Designing a minibinder against a Halomonas RNA 2',3'-cyclic phosphodiesterase

The target is RNA 2',3'-cyclic phosphodiesterase from Halomonas.

Target sequence: MRLFFALRPDPALGERLAALAEQARRHCGGRATPRASLHLTLAFLGEVPESRLDALIRLTEAFPCPAGSWSADRYGSFPHGGIVWLGSSRPCPPLESLHRDLWQALTPLGFAPPRRPFLPHVTLLRHAAPEKRDPCVLARLPRPRLDWHYTGIELVQSVAEGGRHRYRGLASSGRH

Starting binder sequence: MDDYEKAAREFAKKFKTAKELEESKSFSNYIKAYVGDLADELLAFIKKQLKADKELTAEKLIDVFEDFFEYIQQ

Here is the predicted structure of the unmutated complex.
């Protein structure tokens, strides 16, 4: 099973993110992330044996997620995958703590974080040409302003269907 | 089509299993050229995700590249 942990937007926030993705697509080309697939990844696990799923569900349901807010105000790109993303020019210590605490909880189950710093972001485009992802091109987009209020994390399955991925929620974090 | 998608389709025509792919110098040379200093990490990730005895498909290899980018950039 292909699994990850994420913040998933409510319908109103999803609509705003989808509008940003379409605007970015008009400038940069590539393929916009579908509204149903827009998310902020906290921990990507990749392929996980089904025998591990029950432990991950229990971890998720017991995981504390204090309510918090993330403010996105910039676009960026990654050097691989043709990715254009929505991110923040400022640190978000509560979200960084959430990411760290989640990976610490995953460690006893045999999962380890990448050796890279956490960069909170929402992927808006994939397959954008390198010249269309240049910082000068991204600077021509209107500066985004989006506040993400979050109250929980989700364990999500990525299911491949006909050359696309659908996301299925398997568990949500505990209340409080 | 992205460079890794084209490469995945070419390698999946050439090799039938993940084991054959992992033993290929042409594949390891491609990975080094494509991701530079991430090459050892990506090769290890591919080995973990693909299972050596399973049939190799372009779609599976493309998915593993995309999963690695999600993994390394979180």
């Amino acid at each position: 099973m292909r699994l990850f942990f994420a913040l998933r937007p409510d319908p109103a926030l999803g609509e705003r993110l989808a509008a940003l993705a379409e605007q970015a697509r008009r400038h940069c080309g590539g393929r916009a992330t579908p509204r149903a697939s827009l998310h902020l990844t906290l921990a990507f696990l990749g392929e996980v044996p089904e025998s591990r799923l029950d432990a991950l569900i229990r971890l998720t349901e017991a995981f504390p997620c204090p309510a918090g807010s993330w403010s996105a105000d910039r676009y960026g790109s990654f050097p691989h995958g043709g990715i254009v993303w929505l991110g923040s020019s400022r640190p978000c210590p509560p979200l960084e703590s959430l990411h760290r605490d989640l990976w610490q909880a995953l460690t006893p189950l045999g999962f380890a974080p990448p050796r890279r710093p956490f960069l909170p972001h929402v992927t808006l485009l994939r397959h954008a040409a390198p010249e269309k992802r240049d910082p000068c091109v991204l600077a021509r987009l209107p500066r985004p302003r989006l506040d993400w209020h979050y109250t929980g994390i989700e364990l999500v399955q990525s299911v491949a269907e006909g050359g696309r991925h659908r996301y299925r929620g398997l568990a949500s974090s505990g209340r409080h | 089509m992205d460079d890794y998608e084209k490469a995945a389709r070419e390698f999946a025509k050439k090799f039938k299993t993940a084991k054959e792919l992992e033993e290929s110098k042409s594949f390891s040379n491609y990975i080094k050229a494509y991701v530079g200093d991430l090459a050892d990490e990506l090769l290890a990730f591919i080995k973990k995700q693909l299972k050596a005895d399973k049939e190799l498909t372009a779609e599976k290899l493309i998915d593993v590249f995309e999963d690695f980018f999600e993994y390394i950039q979180q």

Nothing here is measured: all structures and effects on binding are computed predictions.

Design 1. Binder Y71 hydrogen-bonds to the backbone of target A112 and rests against P113 and P114, while binder I72 grazes target P114 and R116. What do the swaps Y71E and I72F do?

Result: They are predicted to weaken binding greatly, and the binder cannot be placed reliably. Losing the ring against the prolines may be responsible, but so may the added bulk at 72. Both swaps are dropped.

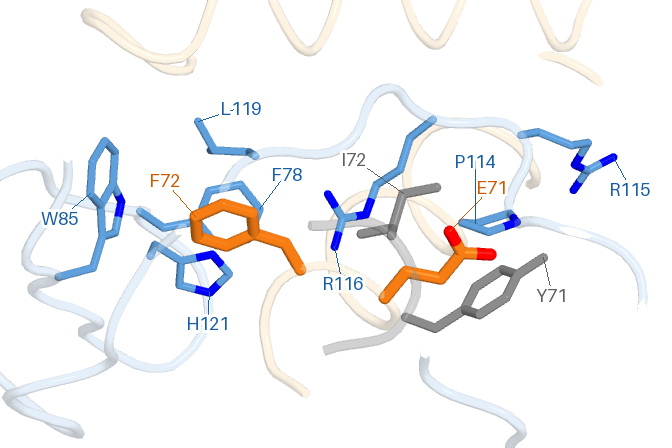
Y71E and I72F near target F78, P114 and R116, with old side chains gray, new ones orange and target residues blue. Throughout, dashed lines are the polar contacts of just the one model drawn; the discussion ignores those that don't recur across predictions.

Design 2. Binder Q49 lies against target E47 and hydrogen-bonds to its backbone, and binder D63 hydrogen-bonds to target H165. What follows from Q49K and D63K?

Result: Affinity is expected to fall sharply, so the starting design stays. No dependable complex emerges, though added positive charge near target R2 may be unfavorable.

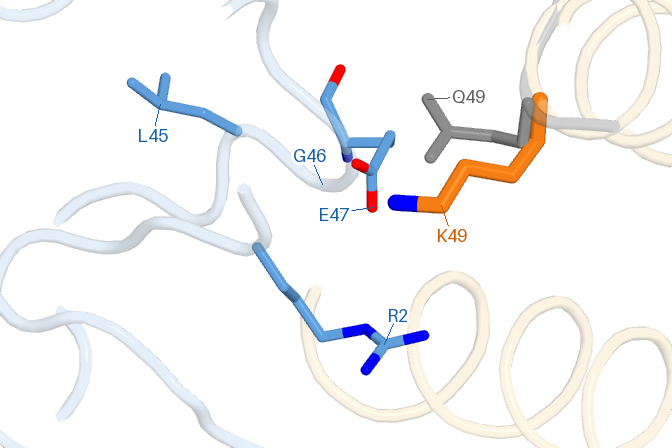
Q49K, laid onto the earlier design's pose, near target R2, G46 and E47.

Design 3. Binder E70 touches target F44 and forms a salt bridge with R126. What happens with the shorter acid of E70D?

Result: The swap is predicted to weaken binding and is discarded. The binder's position becomes uncertain, but since the charge is unchanged, glutamate's reach probably matters.

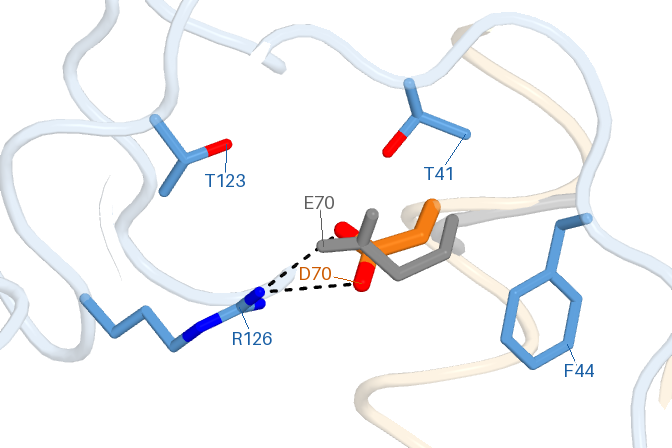
E70D near target F44 and R126.

Design 4. Binder D63 hydrogen-bonds to target H165. How does the longer acid of D63E fare?

Result: Predicted binding is about the same, and the swap is not kept. E63 retains the bond and adds a salt bridge to target R2, while binder E41 loses its bridge to target R116, perhaps offsetting the gain.

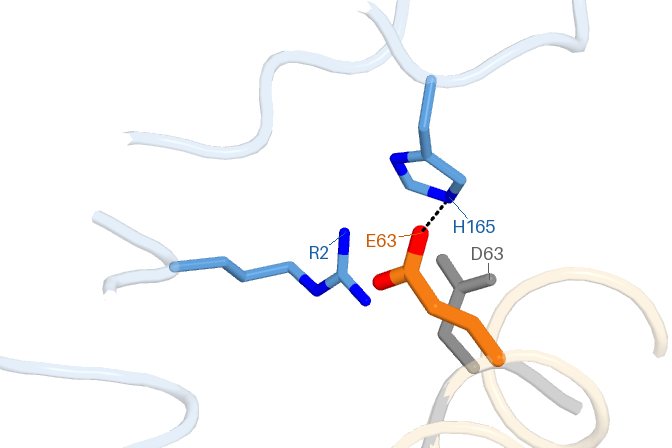
D63E near target R2 and H165.

Design 5. Binder K48 has no lasting target contact, and binder Q73 leans on target F78. What do K48R and Q73Y do?

Result: The pair is predicted to strengthen binding, giving a new best design so far. Y73 lies against target F78, P79 and R116 and hydrogen-bonds to H80, while binder R48 stays unengaged. The broad aromatic ring plausibly covers this ring-rich patch better, although neither swap is tested alone.

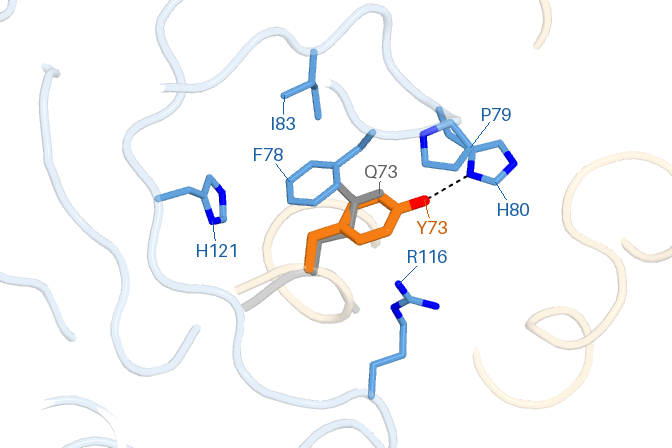
Q73Y near target F78, P79, H80 and R116.

Design 6. Binder F45 makes no steady contact. Binder Y71 now touches target F44, P113 and P114 and hydrogen-bonds to the backbone of A112 and P113. What comes of F45M and Y71L?

Result: They are expected to reduce affinity and are dropped. M45 remains unengaged, and L71 touches only target F44. Leucine has neither a hydroxyl for the backbone nor a flat face for the prolines, a likely cause, though F45M may contribute.

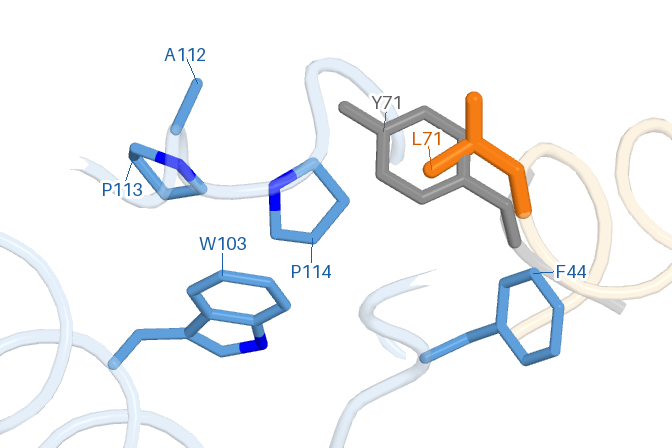
Y71L near target F44, A112, P113 and P114.

Design 7. Binder Y71 engages target F44 and A112 through P114, while binder Y73 meets target F78, P79, H80 and R116. How do Y71M and Y73W compare?

Result: Much weaker binding is predicted, and neither is kept. M71 only brushes target F44 and P114. W73 preserves most of the packing but lacks the hydrogen bond to target H80. Losing either tyrosine's polar contacts could matter.

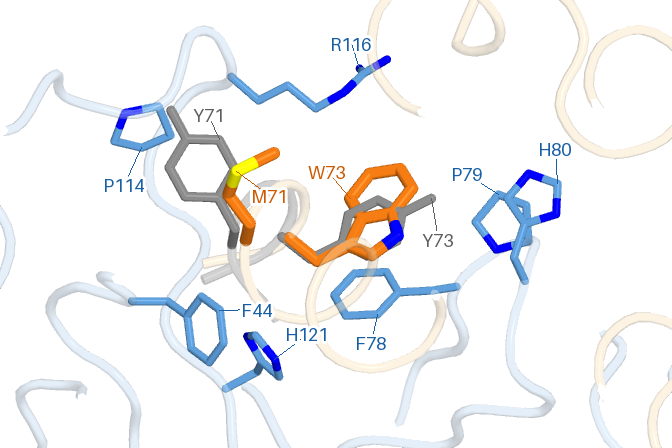
Y73W and Y71M near target F44, F78, H80 and P114.

Design 8. Binder L38 rests against target R116. What is the effect of L38D?

Result: This swap is expected to enhance affinity and joins K48R and Q73Y in the best design so far. D38 forms a salt bridge with target R116, suggesting that a complementary charge suits this arginine better than a hydrocarbon does. Backbone hydrogen bonds also rearrange at the binder's C-terminus.

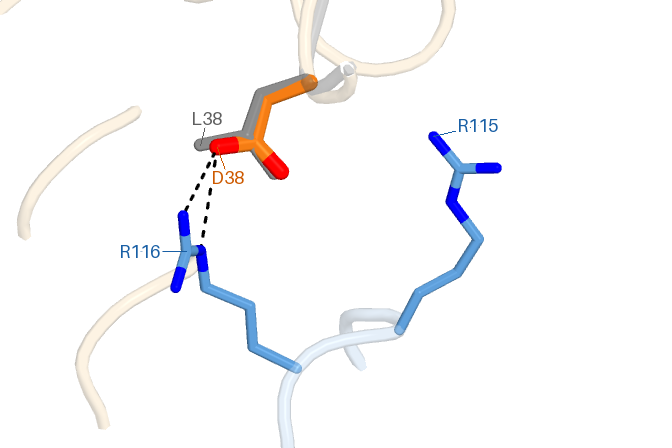
L38D near target R115 and R116.

Design 9. Binder Y4 skims target G81 and H127, and binder Y71 holds the target stretch from A112 to P114. What about Y4W with Y71L?

Result: The combination is predicted to weaken binding substantially and is rejected. W4 is as peripheral as Y4, and L71 again reaches only target F44. The recurring losses point toward a need for Y71, although it is never swapped alone.

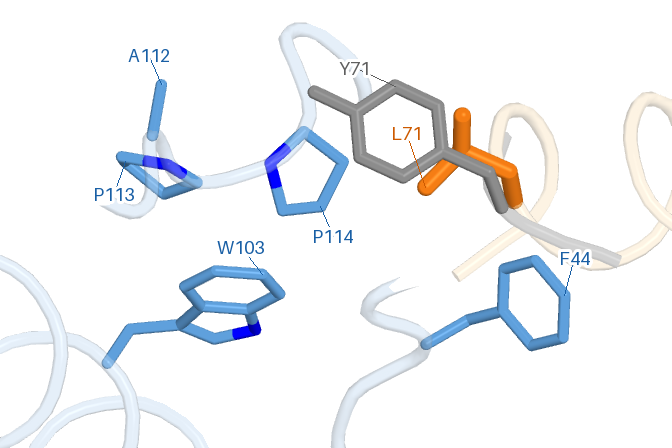
Y71L near target F44, W103, P113 and P114.

Design 10. Binder K51 sits in a loop with no persistent target contact. What does reversing its charge through K51E do?

Result: Expected affinity is essentially unchanged, and K51 stays. E51 is equally unengaged, which probably explains the indifference to charge.

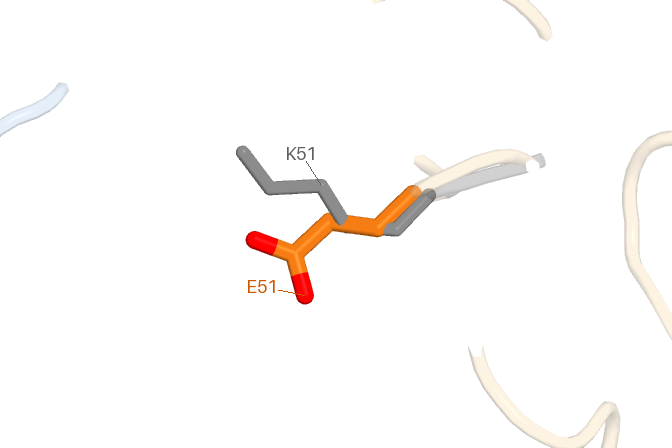
K51E, with no target residue close enough to draw.

Design 11. Binder Q49 touches target E47 and bonds to its backbone, and binder I72 now lies against target R116. What follows from Q49N and I72Y?

Result: Reduced affinity is predicted, so both are set aside. N49 keeps the hydrogen bond but loses the packing. Y72 still touches target R116, but that arginine's salt bridge to binder D38 disappears. The shorter amide or interference from the larger ring could be responsible.

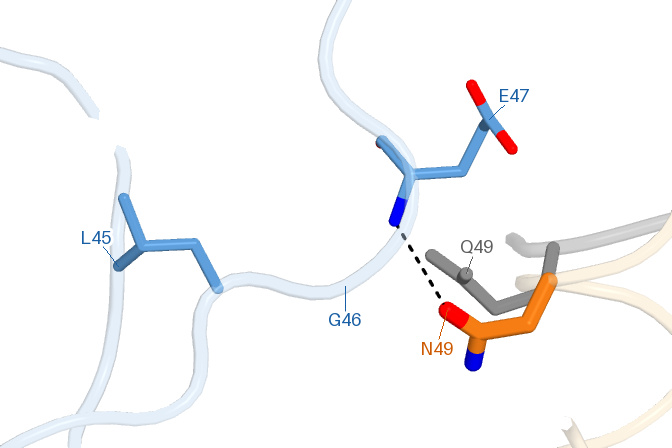
Q49N near target L45, G46 and E47.

Design 12. Binder V35 touches target H80, whereas binder I62 has no regular contact. How do V35L and I62K fare?

Result: Together they are predicted to strengthen binding, and both enter the best design so far. L35 still meets target H80, which gains a hydrogen bond from binder Y34, and binder K62 stays out of contact. Leucine may fit the histidine better, but the swaps' effects cannot be separated.

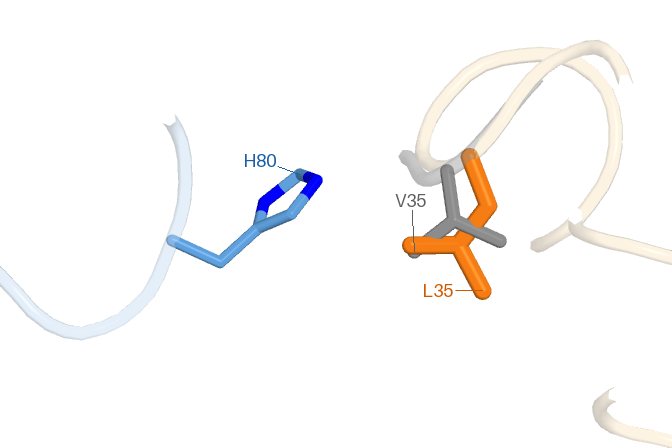
V35L beside target H80.

Design 13. Neither binder L42, in a helix, nor binder K51, in a loop, steadily touches the target. What do L42F and K51E do?

Result: Predicted affinity holds about level, and the pair is not adopted. Neither new side chain engages the target, which fits the lack of effect.

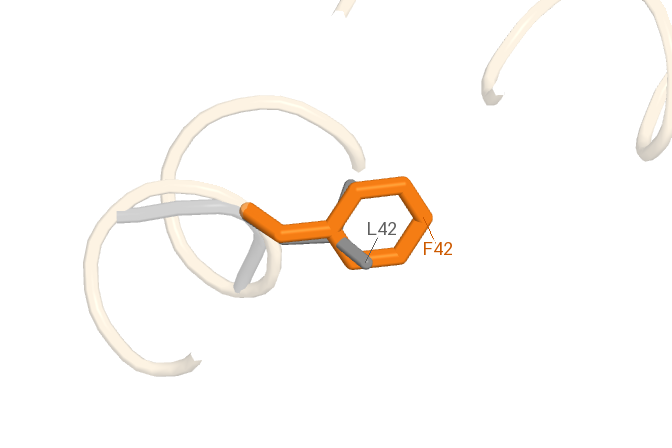
L42F, with no target residue close enough to draw.

Design 14. Binder S28 has no stable contact, while binder E41 lies along target R115 and hydrogen-bonds to its backbone. What happens with S28K and E41N?

Result: These swaps are expected to reduce affinity and are dropped. K28 finds no target partner, and N41 scarcely reaches target R115. The lost backbone bond is a plausible cause, though this pair alone cannot establish it.

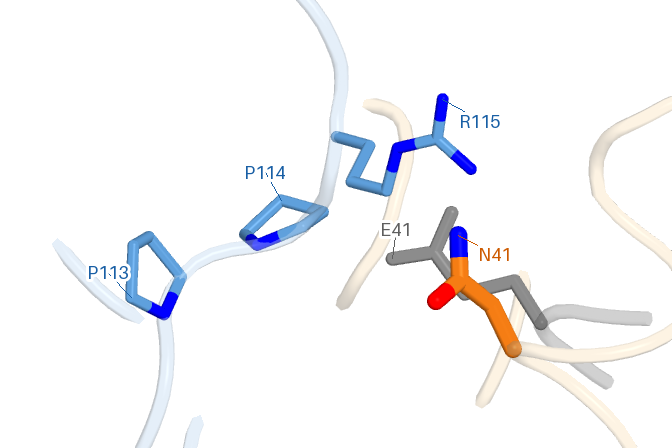
E41N near target P113, P114 and R115.

Design 15. Binder D2, in a loop, hydrogen-bonds to target H127. What does D2E change?

Result: No appreciable change in binding is predicted, so D2 remains. E2 trades the bond for contact with target G81, suggesting that the bond is replaceable.

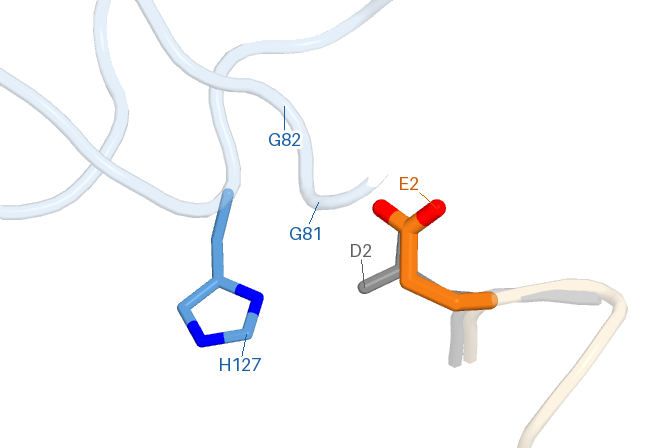
D2E near target G81, G82 and H127.

Design 16. Binder E41 still touches target R115 and bonds to its backbone. What does E41N do by itself?

Result: It is predicted to weaken binding even without S28K and is not kept. N41 only grazes target R115, and binder Q74 loses its backbone bond to target L119. Asparagine is probably too short here, and the lost negative charge may also count.

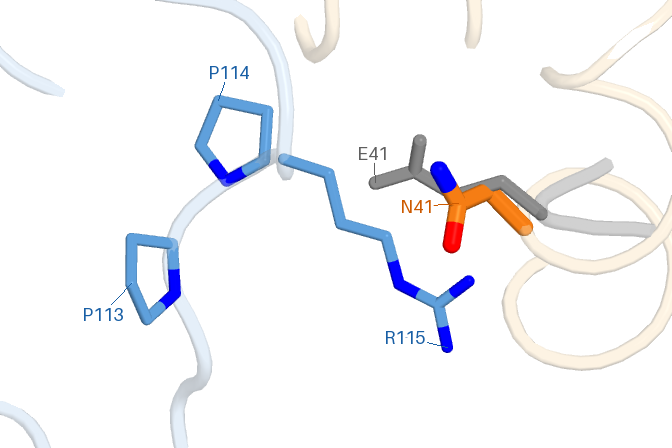
E41N alone, near target P113, P114 and R115.

The best overall is design 12, which carries V35L, L38D, K48R, I62K and Q73Y. It is predicted to bind far more strongly than the start, with a confidently modelled interface.

Final binder sequence: MDDYEKAAREFAKKFKTAKELEESKSFSNYIKAYLGDDADELLAFIKRQLKADKELTAEKLKDVFEDFFEYIYQ

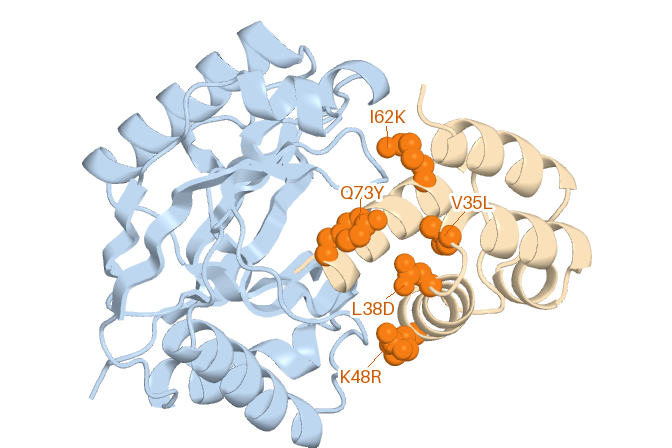
The whole final complex, with the target pale blue, the binder pale orange and side chains that differ from the start as orange spheres.

The predictions favor a binder anchored by its C-terminal helix and tail. Tyrosine at binder 71 supplies a ring for target W103, P113 and P114 and a hydroxyl for the nearby backbone. Tyrosine at binder 73 covers target F78, P79, H80 and R116. Binder Q74, never varied, bonds to target W103 and L119.

They also favor well-placed acids on the binder: aspartate at 38 for target R116, and glutamates at 70 for target R126 and at 41 for the backbone of target R115. Binder D67, also never varied, pairs with target R2. Leucine at binder 35 against target H80 and glutamine at binder 49 against target E47 have support only from paired swaps.

On the binder, the predictions argue against shortening E41 or E70, replacing Y71, or combining lysines at 49 and 63. Aromatic residues at 72 deserve caution, though they appear only alongside other swaps. The swaps D2E, L42F, K51E and D63E make little predicted difference.